The target is a SnoaL-like domain-containing protein from Actinomycetes. Its binding site is a largely hydrophobic pocket formed by strands and helices, with charged and polar residues around the rim.

Target sequence: MNALPELSDRLAIADVVAGLAHAQDDRDWVALRRLFAEQVTLDLSTHYHGRPPATVTAADLVELARTTLAGFDCTHHAATDLLVRVTGDEATCRAHMVAYHHVPADPGVVDHCTMRGRWDLKLRKLDGKWLIEQWAVVRTAPWEGSPDVYALAAART

The starting design is a 63-residue minibinder with three helices: MEFRKLTKESMETKKKQAARLAAKSESLGSFIAQFIEAVRRATGSDDEEKVVDAAVAAIFLML

Structure prediction before any mutation:
């Protein structure tokens, strides 16, 4: 096993995961799009045992992200504790994920929501570049704050 | 911290958002429809509103 190429791949994958967090918080939709393969499988199985594999284009995934996030005045996605496994031109990464959301709200209304859980990613190296081809977001703790802030944010757009 | 669900008003707001998105993108509309069907199958529920609410929440609270 040659350690130098594997270390390079692991560092590149870590940058992809960090880029996924930064692009969402920065509202950098161009940077976000560039992280994904043309077709992406979204795994939304947080609450379902017979998980539905559903495929979207990367462009549509970015539009979903823009639509979801645009009304928050800030977000903070923190990916930590990366477990990376590389096999040839394929890889997986699991990361702890804490995602904080804030929206301006009237006094007495909860103005924030934090998701705690993980990202499970599948990646493929295409033309020398690691791209996400599957993304699962798994909430593993109760919401902190109120998930109603997602609707407050939507109302601002 | 206790687990919270969306209020009815918040759920209606998210459903309107989902409808606008589906109108803009045929492929996202297809994705949303496929996911609703998957939730219906997984839950075995014939309560269409409950199935749609669960599906919309899963999609639009993931980020």

All structures and outcomes here are computed predictions, and none is an experimental measurement. Each trial changes the reference, meaning the best design so far, and is compared with it.

## Trial 1: Phe3Pro

Incorporating Phe3Pro is predicted to reduce affinity sharply. In the binder's N-terminal loop, Phe3 rests against target Arg139 and Trp143, both good partners for an aromatic ring. Proline keeps no lasting contact with the target, which probably explains the loss. The starting design remains the reference.

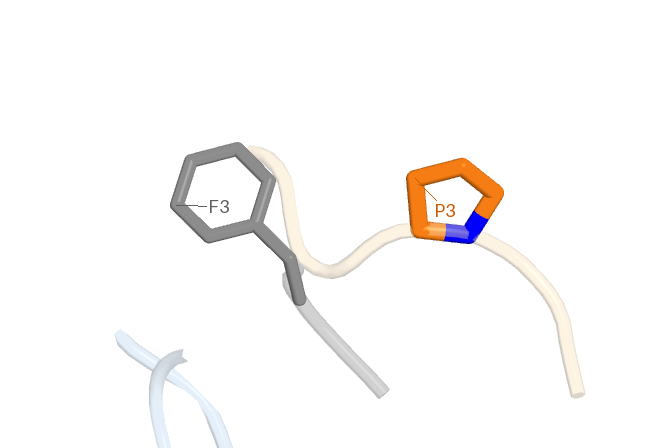
Phe3Pro with the old binder laid onto the new pose, old side chain gray and new one orange; target residues, blue in close-ups, are too distant to be drawn here. Dashes in these pictures mark polar contacts in a single prediction; a bond that most other predictions lack is treated as absent in the text.

## Trial 2: Phe31Val

The prediction for Phe31Val is a large setback. Phe31, on binder helix 2, covers target Leu42, Ala54 and Val56. With valine, the binder cannot be placed reliably, perhaps because the short side chain fails to span this hydrophobic patch. Phe31 stays.

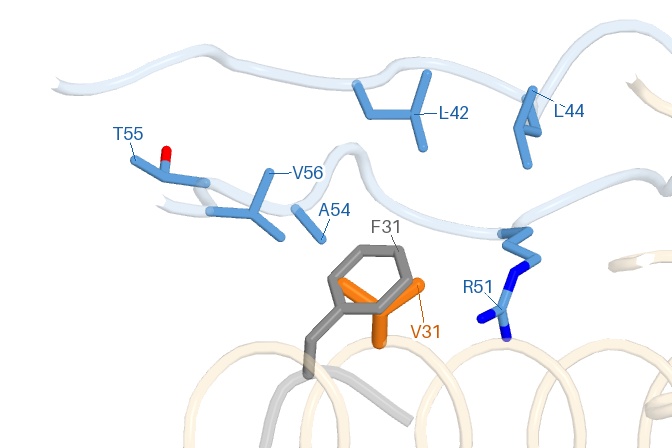
Phe31Val near target Leu42, Ala54 and Val56.

## Trial 3: Leu28Val

The binder with Leu28Val is expected to fall far short of the reference. Leu28, also on helix 2, lies against target Asp60 and Glu63. The variant's binding mode is uncertain, but valine's shorter reach and weaker preference for helices may both matter. Leu28 is kept.

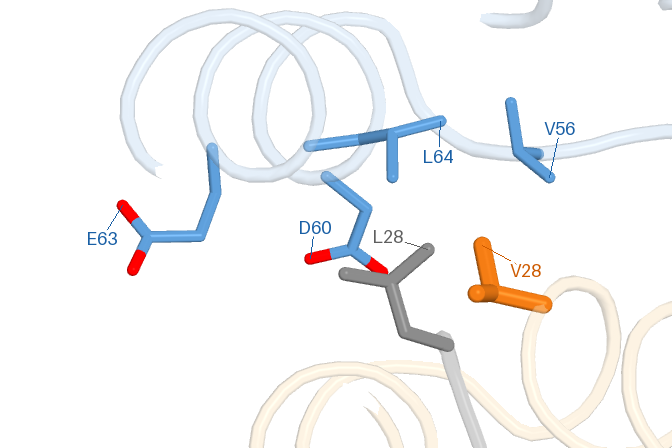
Leu28Val beside target Asp60, Glu63 and Leu64.

## Trial 4: Leu21Ser

The Leu21Ser variant is modelled as likely much looser than the reference. Leu21, on binder helix 1, meets target Leu64. A small polar serine would presumably give up that hydrophobic contact, although there is no dependable structure to confirm this. The change is dropped.

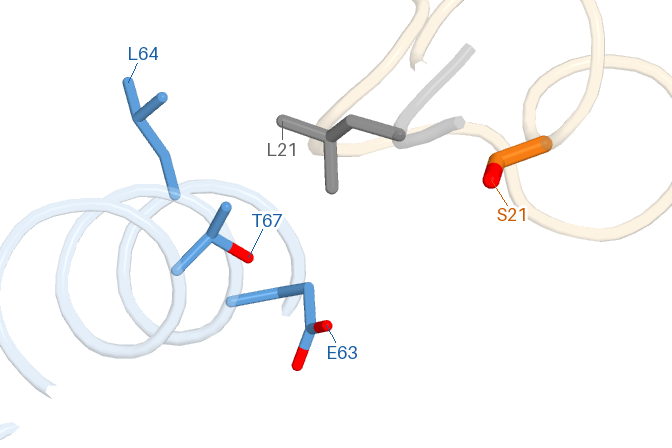
Leu21Ser laid onto the earlier design's pose, with target Glu63, Leu64 and Thr67.

## Trial 5: Leu63Val

Incorporating Leu63Val is predicted to weaken binding greatly. The binder's C-terminal Leu63 nestles among target Ala65, Thr68 and Trp135, while its backbone hydrogen-bonds to target His101 and Tyr150. The variant has no well-defined placement. Valine may be too short to fill the pocket with the backbone held there, and Leu63 stays.

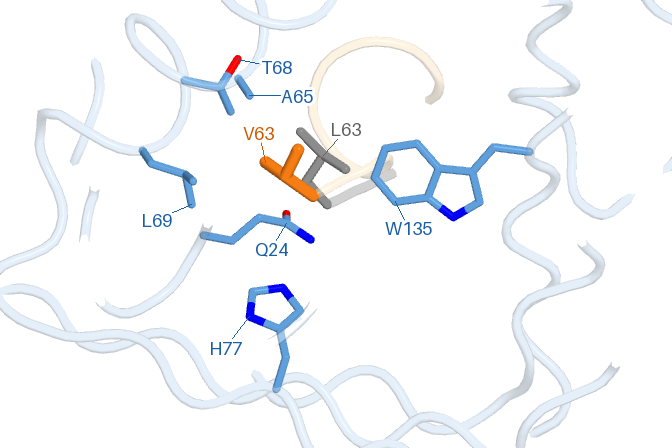
Leu63Val among target Ala65, Thr68 and Trp135.

## Trial 6: Leu61Tyr

In summary, Leu61Tyr is a large predicted setback. Leu61, in the binder's C-terminal tail, sits against target Trp143 and Tyr150. Tyrosine keeps both and reaches target Pro147, but binder Leu6 loses Pro147 and binder Lys14 loses Tyr150. The larger ring may displace its neighbours, and it is not carried forward.

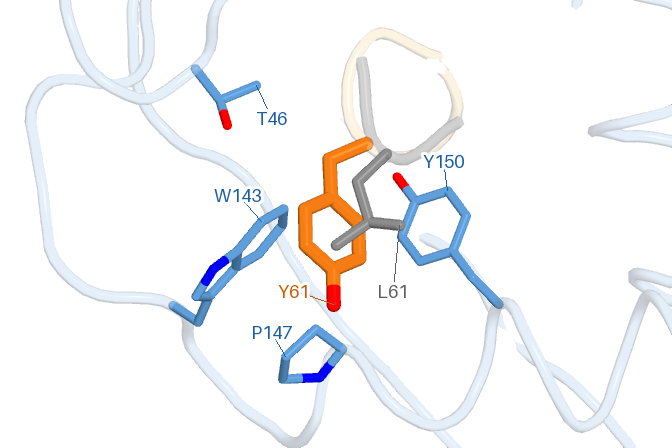
Leu61Tyr with target Trp143, Pro147 and Tyr150.

## Trial 7: Leu28Tyr

The binder with Leu28Tyr is computed to underperform the reference by a wide margin. Leucine's contacts with target Asp60 and Glu63 give way to an uncertain arrangement. Since both smaller valine and larger tyrosine fare poorly, this spot seems to select for leucine's shape. The reference is unchanged.

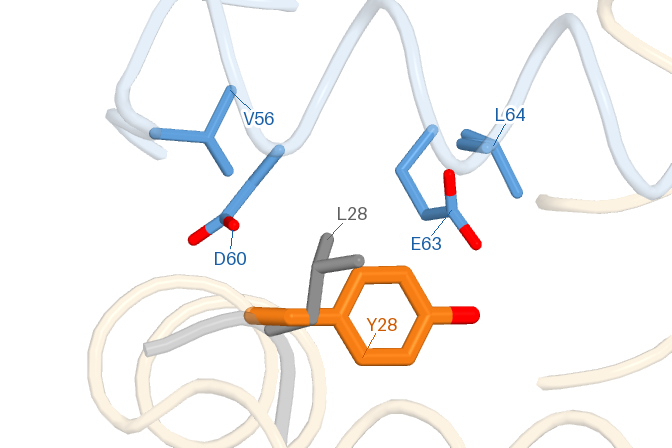
Leu28Tyr beside target Asp60, Glu63 and Leu64.

## Trial 8: Phe35Glu

The Phe35Glu variant is modelled as likely tighter than the reference. Phe35, on binder helix 2, contacts target Leu44. Glutamate instead forms a salt bridge with target Arg51, which binder Ala38 now also touches. Pairing charges at the rim appears to outweigh losing the Leu44 contact and that between binder Leu63 and target Thr68. This variant becomes the reference.

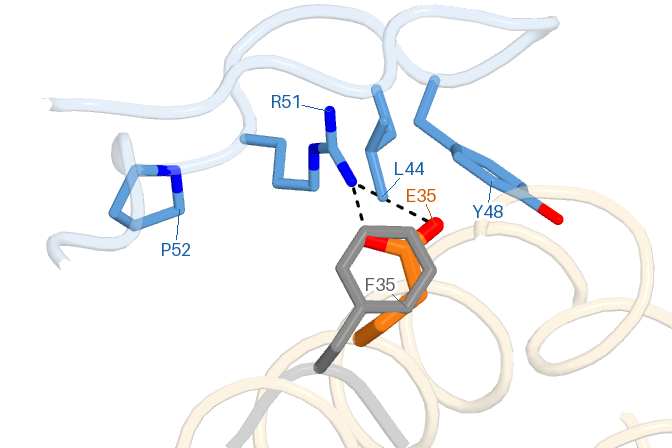
Phe35Glu with target Leu44, Tyr48 and Arg51.

## Trial 9: Leu63Phe

Incorporating Leu63Phe is expected to reduce affinity. The ring retains leucine's contacts with target Ala65 and Trp135 and adds target Leu61, Leu64, Thr68 and Leu69. However, a backbone hydrogen bond moves from target Tyr150 to His77, and binder Leu6, Lys14 and Phe60 lose contacts. The extra bulk may shift how the binder sits, so touching more of the pocket need not help. Leu63 stays.

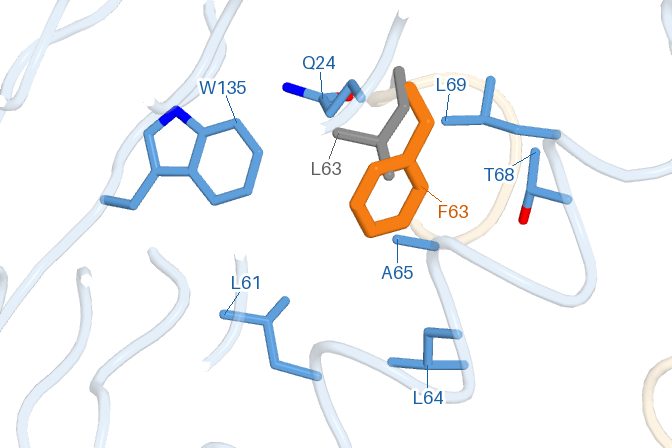
Leu63Phe among target Leu64, Ala65, Leu69 and Trp135.

## Trial 10: Glu35Ile

The computed result for Glu35Ile is a large setback. Isoleucine touches target Ala54 but cannot keep the salt bridge to Arg51, and its branched shape may suit helix 2 poorly. New contacts from binder Arg4 to target Gly145 and Ser146 apparently do not compensate. Glu35 is retained.

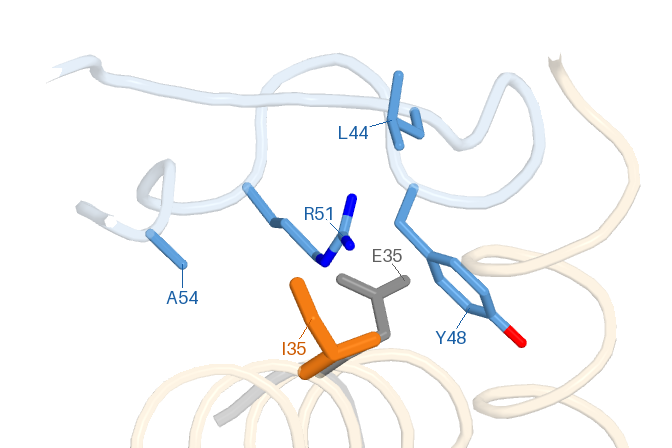
Glu35Ile near target Arg51 and Ala54.

## Trial 11: Gln17Met

The binder with Gln17Met is predicted to underperform the reference. Gln17, on helix 1, hydrogen-bonds to the backbone of target Thr67. Methionine still touches Thr67 and reaches target Ala154, but cannot donate that bond. Binder Leu6 and Thr7 also lose their hold on target Pro147 and Asp148. These losses probably outweigh the added packing, and Gln17 stays.

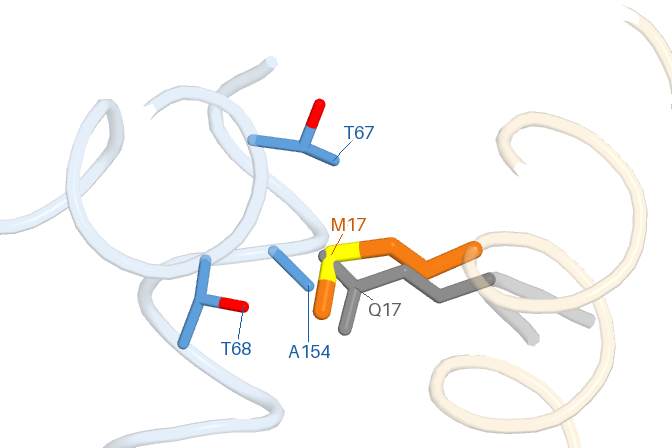
Gln17Met with target Thr67, Thr68 and Ala154.

## Trial 12: Gln34Glu

The Gln34Glu variant is modelled as likely on par with the reference. Either side chain at this helix 2 position only grazes target Ala54, so the new charge seems to have little to act on. The reference keeps Gln34.

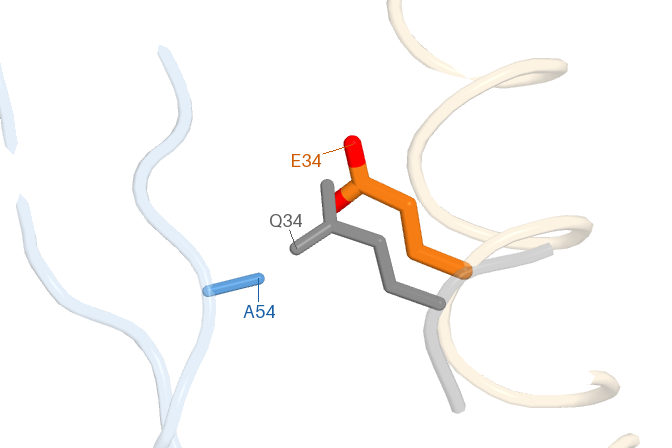
Gln34Glu beside target Ala54.

## Trial 13: Met62Phe

Incorporating Met62Phe is predicted to lower affinity. Met62, in the binder's tail, touches target Leu44 and Val137, whereas phenylalanine keeps only Val137. Binder Leu63 regains target Thr68, but a flexible chain may follow the pocket's strands better than a rigid ring does. Met62 is kept.

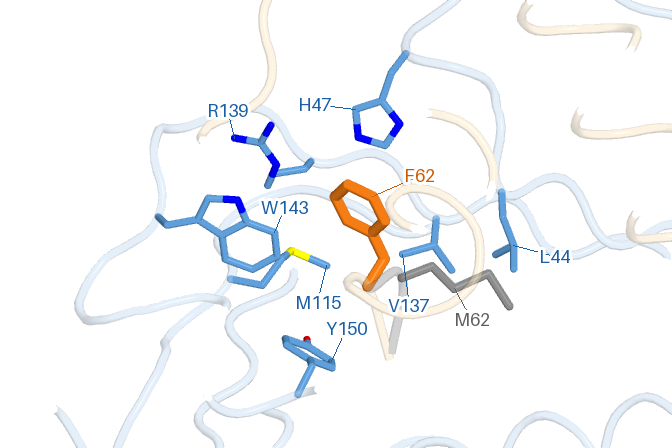
Met62Phe with target Leu44, Met115 and Val137.

## Trial 14: Glu35Tyr

Glu35Tyr amounts to a predicted setback. Tyrosine trades the salt bridge with target Arg51 for contact with Leu44, much like the original phenylalanine. A backbone hydrogen bond from binder Leu63 also switches from target Tyr150 to His77. Glu35 stays, and its lead over phenylalanine, isoleucine and tyrosine suggests that a carboxylate serves better here than hydrophobic bulk.

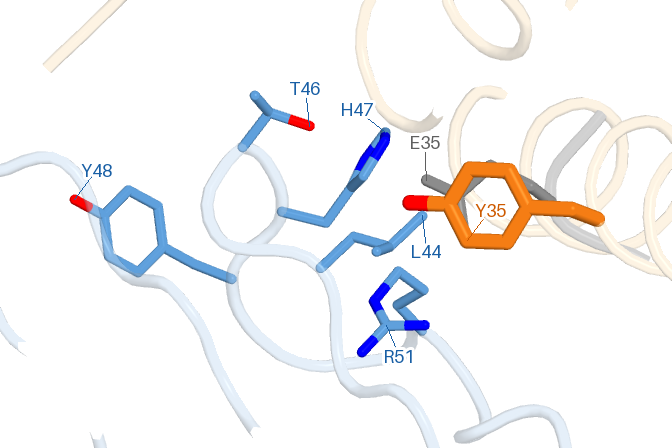
Glu35Tyr near target Leu44, Tyr48 and Arg51.

## Trial 15: Ser27Gly

The binder with Ser27Gly is predicted to outbind the reference. Ser27, near the start of helix 2, hydrogen-bonds to target Asp60, which glycine merely brushes. The contacts do not explain the gain. This variant, which also carries Glu35, becomes the reference.

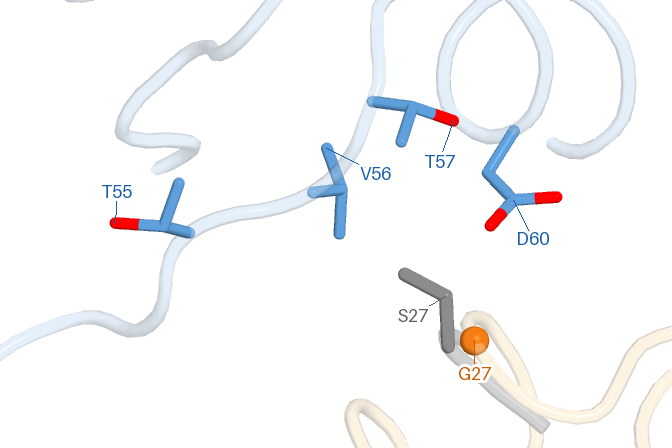
Ser27Gly beside target Val56, Thr57 and Asp60.

## Trial 16: Leu63Phe with Gly27 present

The Leu63Phe variant is modelled as likely looser than the new reference. The ring again touches more of the pocket, while a backbone hydrogen bond moves from target Tyr150 to His77. Binder Met62 gains target Leu42 but loses Val138 and Arg139, and binder Glu35 loses the hydrogen bond it makes to target Ser45 in this reference. A shifted tail is again a plausible cause, and Leu63 stays.

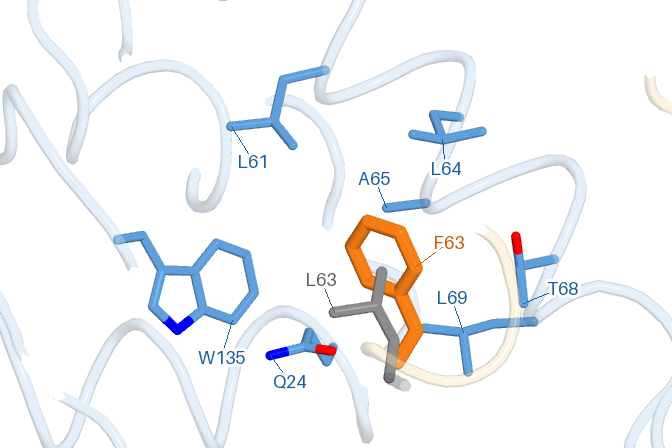
Leu63Phe with target Ala65, Thr68, Leu69 and Trp135.

## The best design and what the target favors

The best design is Phe35Glu + Ser27Gly, which is predicted to bind far better than the start and has a confidently modelled interface.

Final sequence: MEFRKLTKESMETKKKQAARLAAKSEGLGSFIAQEIEAVRRATGSDDEEKVVDAAVAAIFLML

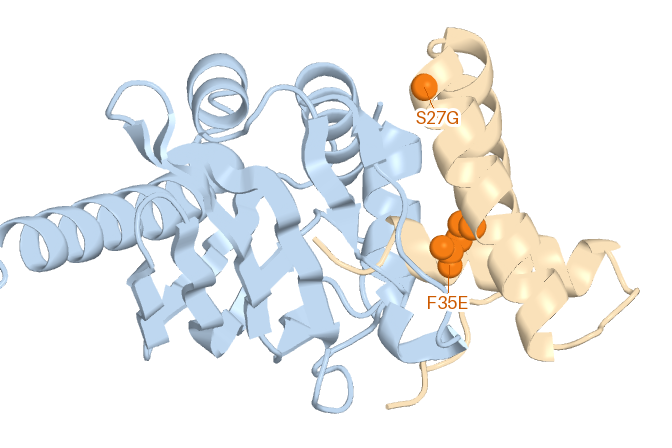
The final complex, target pale blue and binder pale orange, with Phe35Glu + Ser27Gly marked by orange spheres.

The predictions favor a hydrophobic tail whose side chains fit without excess bulk. Binder Leu61 lies against target Trp143 and Tyr150, and binder Met62 against target Leu44 and Val137. Binder Leu63 meets target Ala65 and Trp135, with its backbone bonded to His101 and Tyr150. The aromatic replacements tried along this tail all do worse, as does valine at its end.

On the binder's helices, the predictions favor leucine at 21, leucine at 28 and phenylalanine at 31, which together cover the region around target Leu42, Val56, Asp60 and Leu64. The changes to avoid are shortening these side chains, enlarging position 28 to tyrosine, and replacing Phe3 in the N-terminal loop with proline.

At the rim, the predictions favor an amide at binder position 17, bonded to the backbone of target Thr67, and glutamate at 35. In the final model, Glu35 hydrogen-bonds to target Ser45 and His49 rather than pairing with Arg51, so its advantage may lie in suiting that whole polar patch. Not every hydrogen bond needs keeping, since binder position 27 does better as glycine than as serine, while peripheral position 34 accepts glutamine or glutamate about equally.